# Shaping a nanobody against UPF0235 protein ENI97_07725

How does a binder grip a surface rich in proline? Proline has no backbone NH to donate a hydrogen bond and no charge to pair with, leaving only a carbonyl and a small, rigid, nonpolar ring. Our target, the bacterial UPF0235 protein ENI97_07725, poses this problem at a site where a proline-rich C-terminal loop lies beside a group of strands.

Target sequence: MSANWYRWQDDTLTLWLRVQPKASRDEIIGPSDDGQRGMSLKIRITAPPVDGQANTQLIKFLAKSFGVAKSRVRIVAGDNGRHKQVRIHSPTRLPPTVPPAE

Starting nanobody (VHH) sequence: QVKLQESGGGLVQPGESLTLSCAVSVRDFSKQNLGWYRQAPGKQREMVASISSDGYGAYLDSVKGRFTVSRDNTKNTVKLQMNSLKPEDTAIYYCNAHPATLVRKKGYWGQGTQVTVSS

Modelled complex:
Amino acid sequence: MSANWYRWQDDTLTLWLRVQPKASRDEIIGPSDDGQRGMSLKIRITAPPVDGQANTQLIKFLAKSFGVAKSRVRIVAGDNGRHKQVRIHSPTRLPPTVPPAE
Amino acid sequence: QVKLQESGGGLVQPGESLTLSCAVSVRDFSKQNLGWYRQAPGKQREMVASISSDGYGAYLDSVKGRFTVSRDNTKNTVKLQMNSLKPEDTAIYYCNAHPATLVRKKGYWGQGTQVTVSS
Repeated sequence: MSANWYRWQDDTLTLWLRVQPKASRDEIIGPSDDGQRGMSLKIRITAPPVDGQANTQLIKFLAKSFGVAKSRVRIVAGDNGRHKQVRIHSPTRLPPTVPPAE
Repeated sequence: QVKLQESGGGLVQPGESLTLSCAVSVRDFSKQNLGWYRQAPGKQREMVASISSDGYGAYLDSVKGRFTVSRDNTKNTVKLQMNSLKPEDTAIYYCNAHPATLVRKKGYWGQGTQVTVSS
């Protein structure tokens, strides 16, 4: 599915995210039509978008959500924007918005 | 062995409500992520709403505020309350379950229930 917010390649999960910083809590909101980018997964993050704080908190939140050490979560595109591509190696847990590999 | 059975579909007018229910026959229901997907003719199946084992719901942006997903761990059911229905909500709705912690296991799907919203 080329328009999905997730992609499995072996044990590596890639996510296409739309991140809202300065939220009241960290949470996964759900899929959203992101126009020509296709579908994104909307995520709220408590940290402000300064000095990499939002990216640091996003990595921490995703590591907890997918049951991995922070070193297994990497932002591979969109470091300075709200639209981010993230890779997670060997997740041990899935939120309800990310199905298992086919 | 594992069975997911949807019910509650039907034909309604715009603005009306429907409640879908899914009976989920699986060993560890409380440890499942549960979801509702829909597929209209000629379109790809899309996630509509999902609910974690802890009861946390997530929604497709276009249904947020109109649809509510809930689960009952004593009756092994997941429900989708659909309010303010629109013609674009017309689709076959499928129930889905997958373990939250067994990442490589495939999920399970119901056979679907038709929802038709016609003017």

Numbering is sequential along each chain and follows no antibody scheme. All the structures and binding effects here come from computation, and none has been measured.

In the starting model, binder Tyr59 and Asp61 form backbone hydrogen bonds with target Ile29 and Pro31, while binder Asn33 and Ala100 bond to the backbone of target Leu94. Each candidate makes one change to the running best, which at first is this starting nanobody.

## Val103Pro

Does Val103Pro, in CDR3, favour or disfavour binding? It is predicted to disfavour binding strongly, so valine stays.

Binder Val103 rests against target Trp8 and the stretch from Pro91 to Leu94. With proline, the model finds no reliable placement for the nanobody, leaving no new contacts to explain the result.

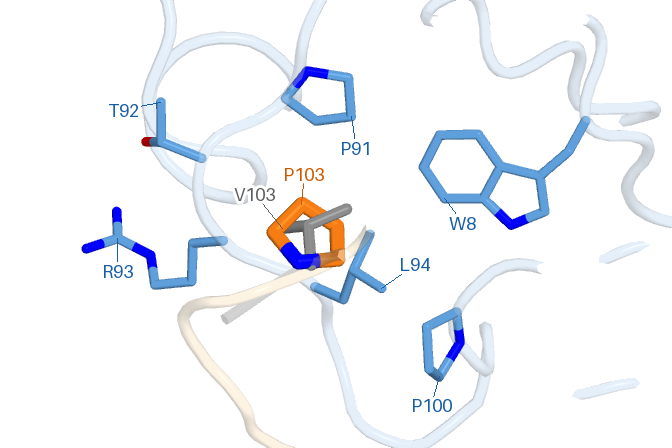
Val103Pro near target Trp8, Pro91 to Leu94 and Pro100, with the old side chain in gray, the new one in orange and target residues in blue. Dashes in these pictures mark polar contacts in a single prediction; the text counts only contacts that most of the models share.

## Val103Thr

Would Val103Thr be a gain or a loss for binding? A large predicted loss, and the running best stands.

Threonine has nearly valine's shape, with a hydroxyl replacing a methyl, yet it keeps no lasting hold on the target. Binder Tyr56 and Tyr59 also lose their hydrogen bonds to target Ile28 and Ile29. A polar group may suit the patch around target Leu94 poorly enough to shift the whole nanobody.

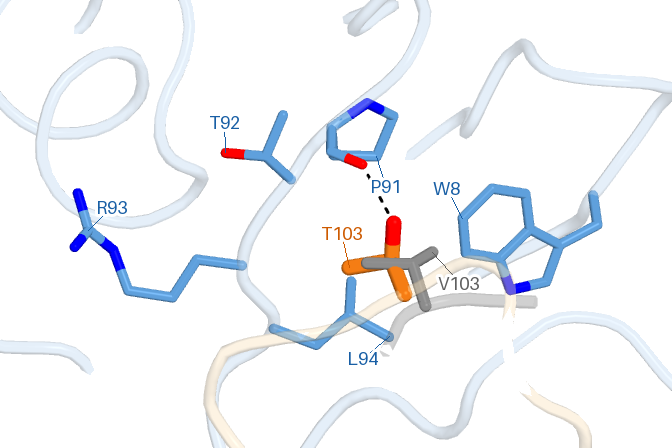
Val103Thr beside target Trp8 and Pro91 to Leu94.

## Ser52Val

Can you tell whether binding gets worse or better with Ser52Val, in CDR2? Much worse, the model predicts, so the change is dropped.

Binder Ser52 lies against target Pro96, and with valine no dependable complex emerges. Although a nonpolar group can suit a proline ring, there is probably too little room here for a branched one.

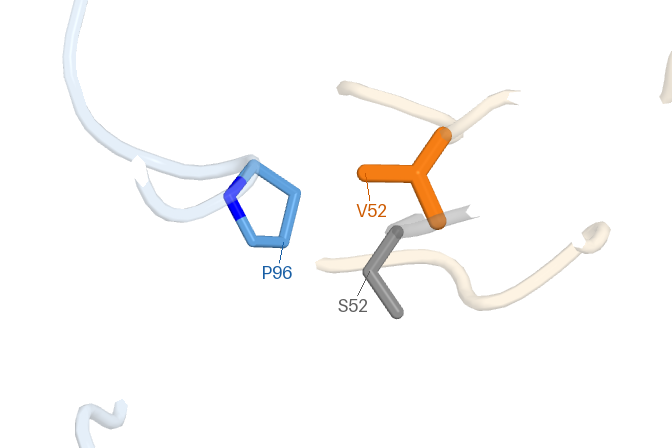
Ser52Val next to target Pro96.

## Ser52Gly

Is it true, as a colleague might think, that Ser52Gly binds more poorly than the running best? No, it is predicted to bind more strongly, and Gly52 is carried forward.

Without the serine side chain, this position only grazes target Pro96. Binder His98 gains contact with target Pro99, while binder Tyr56 stops leaning on target Ile28. Removing bulk may let the proline-rich loop settle more comfortably.

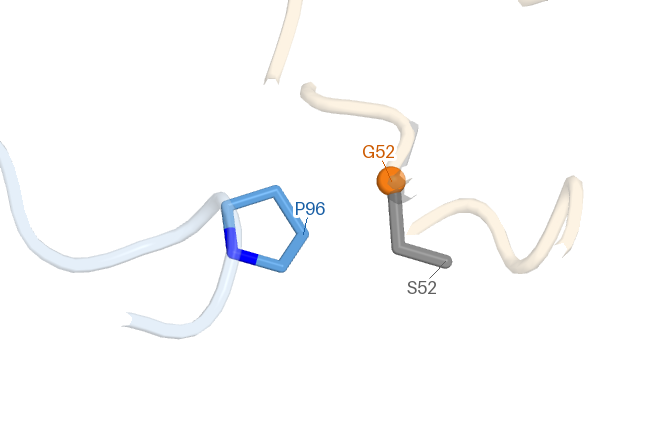
Ser52Gly next to target Pro96.

## Val103Arg

Would Val103Arg help or hurt the interaction? It is expected to hurt, and valine remains.

The long, charged arginine gives up valine's contacts with target Pro91 to Leu94 and finds no stable partner. Binder Leu102 now meets target Thr92 and Leu94, and binder Arg104 loses its salt bridge to target Asp11. CDR3 appears to rearrange without making up the loss.

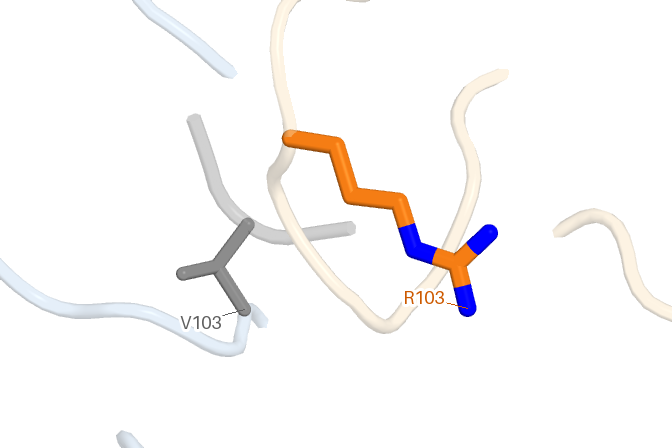
Val103Arg, with the old binder laid onto the new pose and no target residue close enough to draw.

## Ser50Arg

Does Ser50Arg, in CDR2, favour or disfavour binding? In the prediction it disfavours binding heavily, so serine is retained.

Binder Ser50 touches the ring of target Pro96, whereas the arginine candidate cannot be positioned with any certainty. A large cation plausibly crowds this ring, which offers no charge in return.

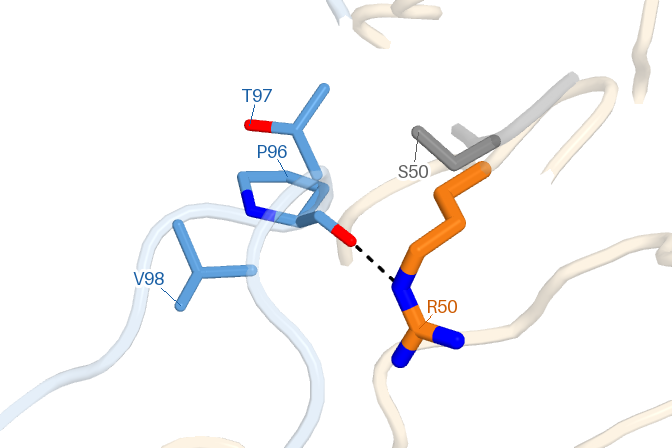
Ser50Arg with target Pro96, Thr97 and Val98.

## Val103Met

Would Val103Met be a gain or a loss? A loss in modelled binding, leaving the running best unchanged.

Methionine keeps valine's contacts with target Pro91 to Leu94 and also reaches target Trp8, so the contacts alone do not explain the result. One possible cost is holding such a flexible side chain still.

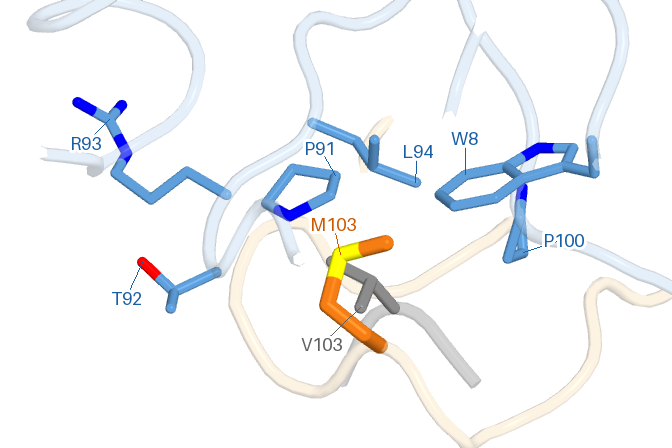
Val103Met among target Trp8, Pro91 to Leu94 and Pro100.

## Arg104His

Does binding get worse or better with Arg104His, in CDR3? Most likely neither, by the prediction, and arginine stays.

The salt bridge to target Asp11 becomes a hydrogen bond, and both His104 and Val103 of the binder pick up contact with target Trp8. The added packing may offset the lost charge pairing.

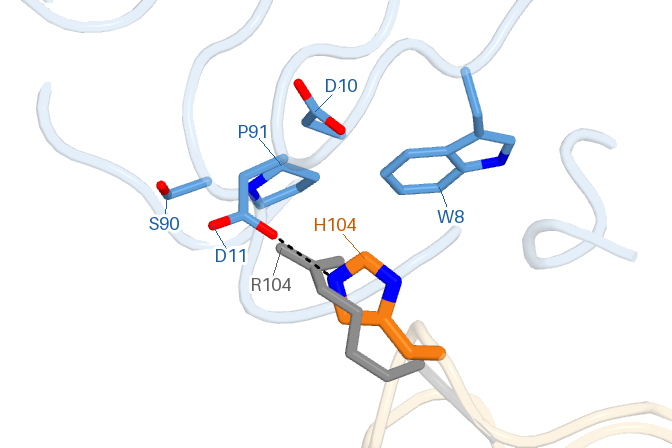
Arg104His near target Trp8, Asp10 and Asp11.

## His98Phe

Is it true that His98Phe, in CDR3, binds more poorly than the running best? No, its computed binding is stronger, and Phe98 joins Gly52 in the running best.

Histidine meets target Pro99 and Pro100. Phenylalanine keeps these and adds Leu94, Pro96 and Val98, while binder Val103 regains target Trp8. A nonpolar aromatic face probably suits this loop because it can lie against proline rings and aliphatic side chains without burying polar nitrogens.

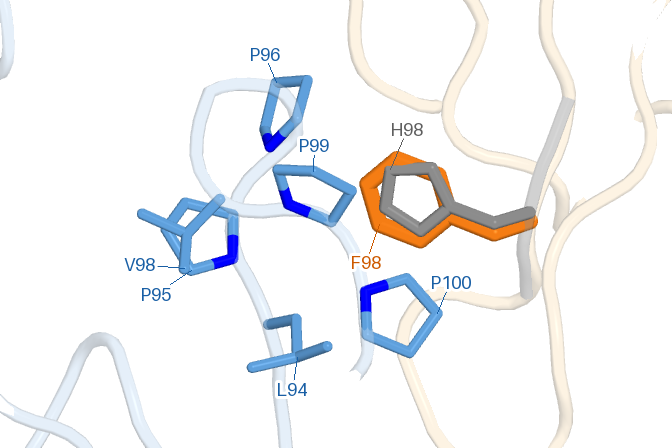
His98Phe with target Leu94 to Pro96 and Val98 to Pro100.

## Ile51Met

Would Ile51Met, in CDR2, help or hurt? It hurts predicted binding badly and is set aside.

Either residue only brushes target Pro96. Elsewhere, binder Tyr59 loses its backbone bond to target Ile29, binder Lys64 trades an unfavourable neighbour, target Arg44, for target Lys42, and binder Arg45 gains a salt bridge to target Glu102. These distant shifts suggest that isoleucine supports the shape of CDR2.

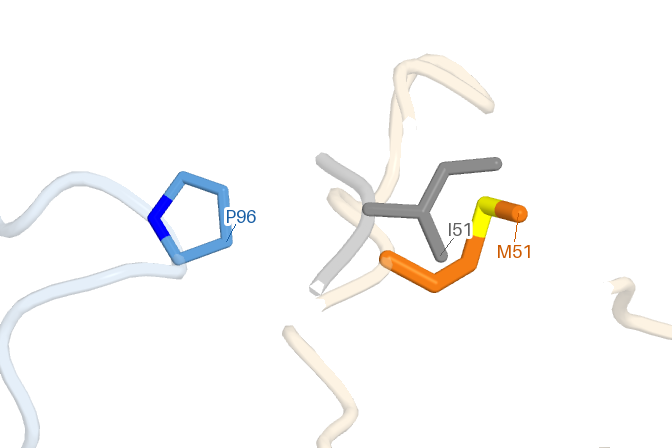
Ile51Met near target Pro96.

## Val103Pro with Gly52 and Phe98

Does Val103Pro favour or disfavour binding in the present running best? It is predicted to do neither, so Val103 is kept.

Proline holds on to target Thr92 and Leu94 but lets go of Trp8, Pro91 and Arg93. The same change is very costly in the starting design. Perhaps the binder now depends less on this position, though we cannot separate the roles of Gly52 and Phe98.

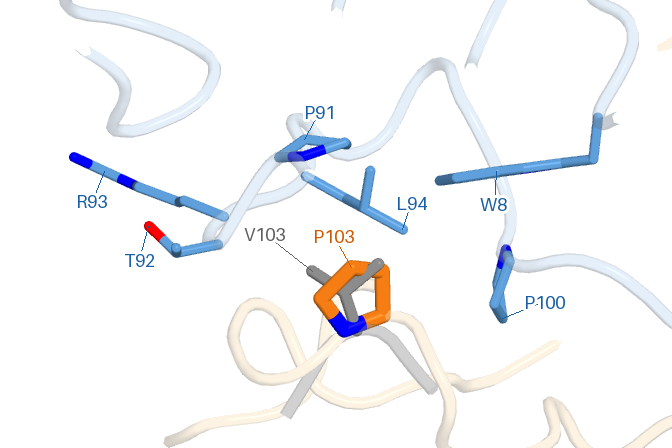
Val103Pro beside target Trp8, Pro91 to Leu94 and Pro100.

## Gly52Tyr

Would Gly52Tyr be a gain or a loss? A large loss is predicted, and glycine remains.

Binder Gly52 sits just at the edge of target Pro96, and tyrosine leaves the model without a trustworthy bound arrangement. With glycine ahead of serine, and valine and tyrosine both faring badly, limited space is the likeliest explanation.

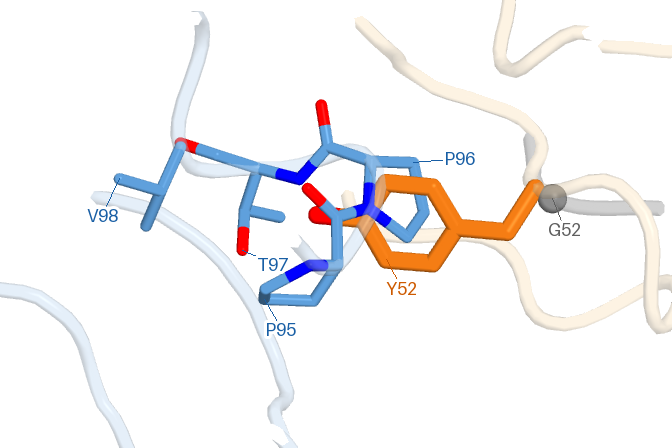
Gly52Tyr laid onto the earlier design's pose, with target Pro95 to Val98.

## Tyr59Ser

Can you tell whether Tyr59Ser, in CDR2, makes binding worse or better? Most likely neither: predicted binding is comparable, and tyrosine stays.

The hydrogen bond to target Ile29 runs between backbones and survives removal of the ring. Binder Ser50 and Lys64 gain bonds to the backbone of target Pro96 and Ile29, respectively, with no clear net benefit. The aromatic side chain seems dispensable.

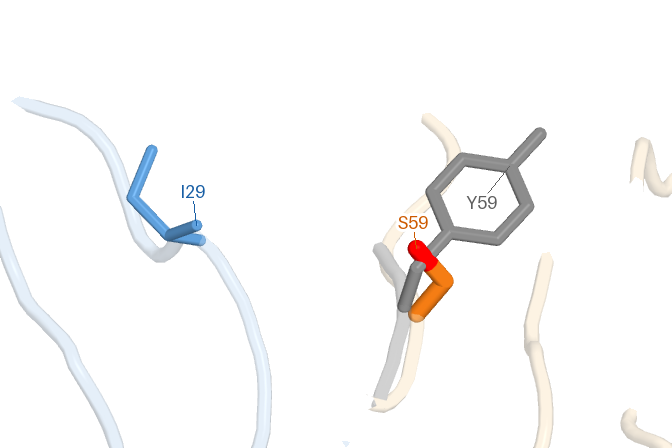
Tyr59Ser beside target Ile29.

## Tyr59Val

A colleague suspects that Tyr59Val binds more poorly than the running best. Is that so? Yes, according to the model, and the change is not kept.

The backbone bond to target Ile29 disappears. Binder Tyr56 also loses its bond to target Ile28, and binder Leu60 and Asp61 lose their hold on target Pro31. Since serine is tolerated, valine's branching near the backbone may be what disturbs the pairing.

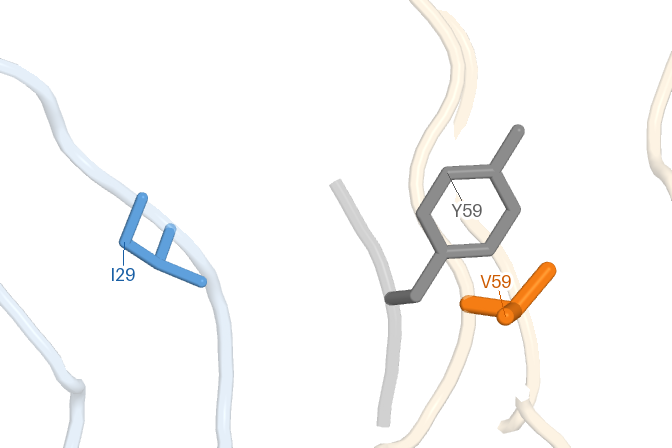
Tyr59Val beside target Ile29.

## Asn33Gln

Would Asn33Gln, in CDR1, help or hurt the interaction? It is predicted to hurt greatly, so asparagine is retained.

Binder Asn33 bonds to the backbone of target Leu94 and rests on target Pro96. Glutamine carries the same amide one carbon farther out, yet yields no convincing complex. The hydrogen bond probably depends on exact reach.

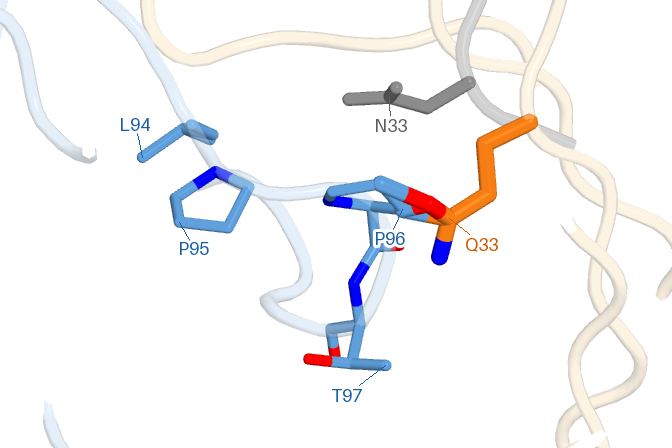
Asn33Gln with target Leu94 to Thr97.

## Gly107Gln

Does Gly107Gln, in CDR3, favour or disfavour binding? It favours modelled binding, and this candidate becomes the running best.

Glycine scarcely reaches target Pro100. Glutamine lies along target Pro99 and Pro100 and hydrogen-bonds to Glu102, so its methylenes seem to suit the rings and its amide the carboxylate. Binder Lys64 also gains contact with target Ile29. The improvement comes even though binder Val103 leaves target Trp8 and binder Arg104 loses its salt bridge to target Asp11.

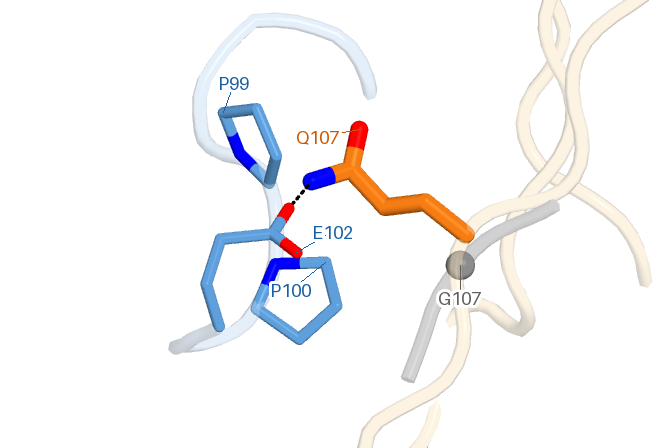
Gly107Gln with target Pro99, Pro100 and Glu102.

## The resulting nanobody

The best design overall combines Ser52Gly, His98Phe and Gly107Gln, and is predicted to bind far better than the start, with a confidently modelled interface.

Final sequence: QVKLQESGGGLVQPGESLTLSCAVSVRDFSKQNLGWYRQAPGKQREMVASIGSDGYGAYLDSVKGRFTVSRDNTKNTVKLQMNSLKPEDTAIYYCNAFPATLVRKKQYWGQGTQVTVSS

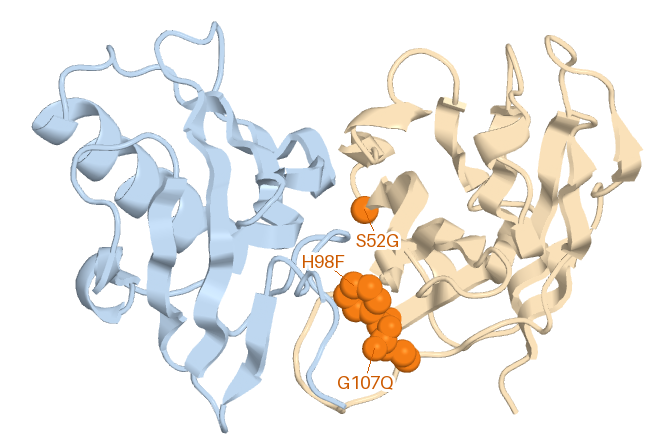
The whole final complex, with the target in pale blue, the binder in pale orange and the side chains that differ from the start as orange spheres.

## What this target wants from a binder

Along the target's loop from Leu94 to Glu102, the predictions favour a nonpolar aromatic ring at binder position 98 and a side chain at 107 that can both pack and hydrogen-bond, as glutamine does. Around target Pro96 they favour small binder residues: glycine at 52, serine at 50 and the short amide of Asn33, which joins Ala100 in holding the backbone of target Leu94.

Along the target's strand, they favour preserving the hydrogen bonds made by binder Tyr56, Tyr59 and Asp61, with Ile51 as a likely indirect support. Binder position 59 accepts tyrosine or serine, and 104 accepts arginine or histidine.

The models argue against added bulk at binder positions 33, 50 and 52, methionine at 51 and valine at 59. At 103 they favour keeping compact, nonpolar valine: threonine, arginine and methionine all weaken predicted binding, and proline is tolerated only in the design that already carries Gly52 and Phe98.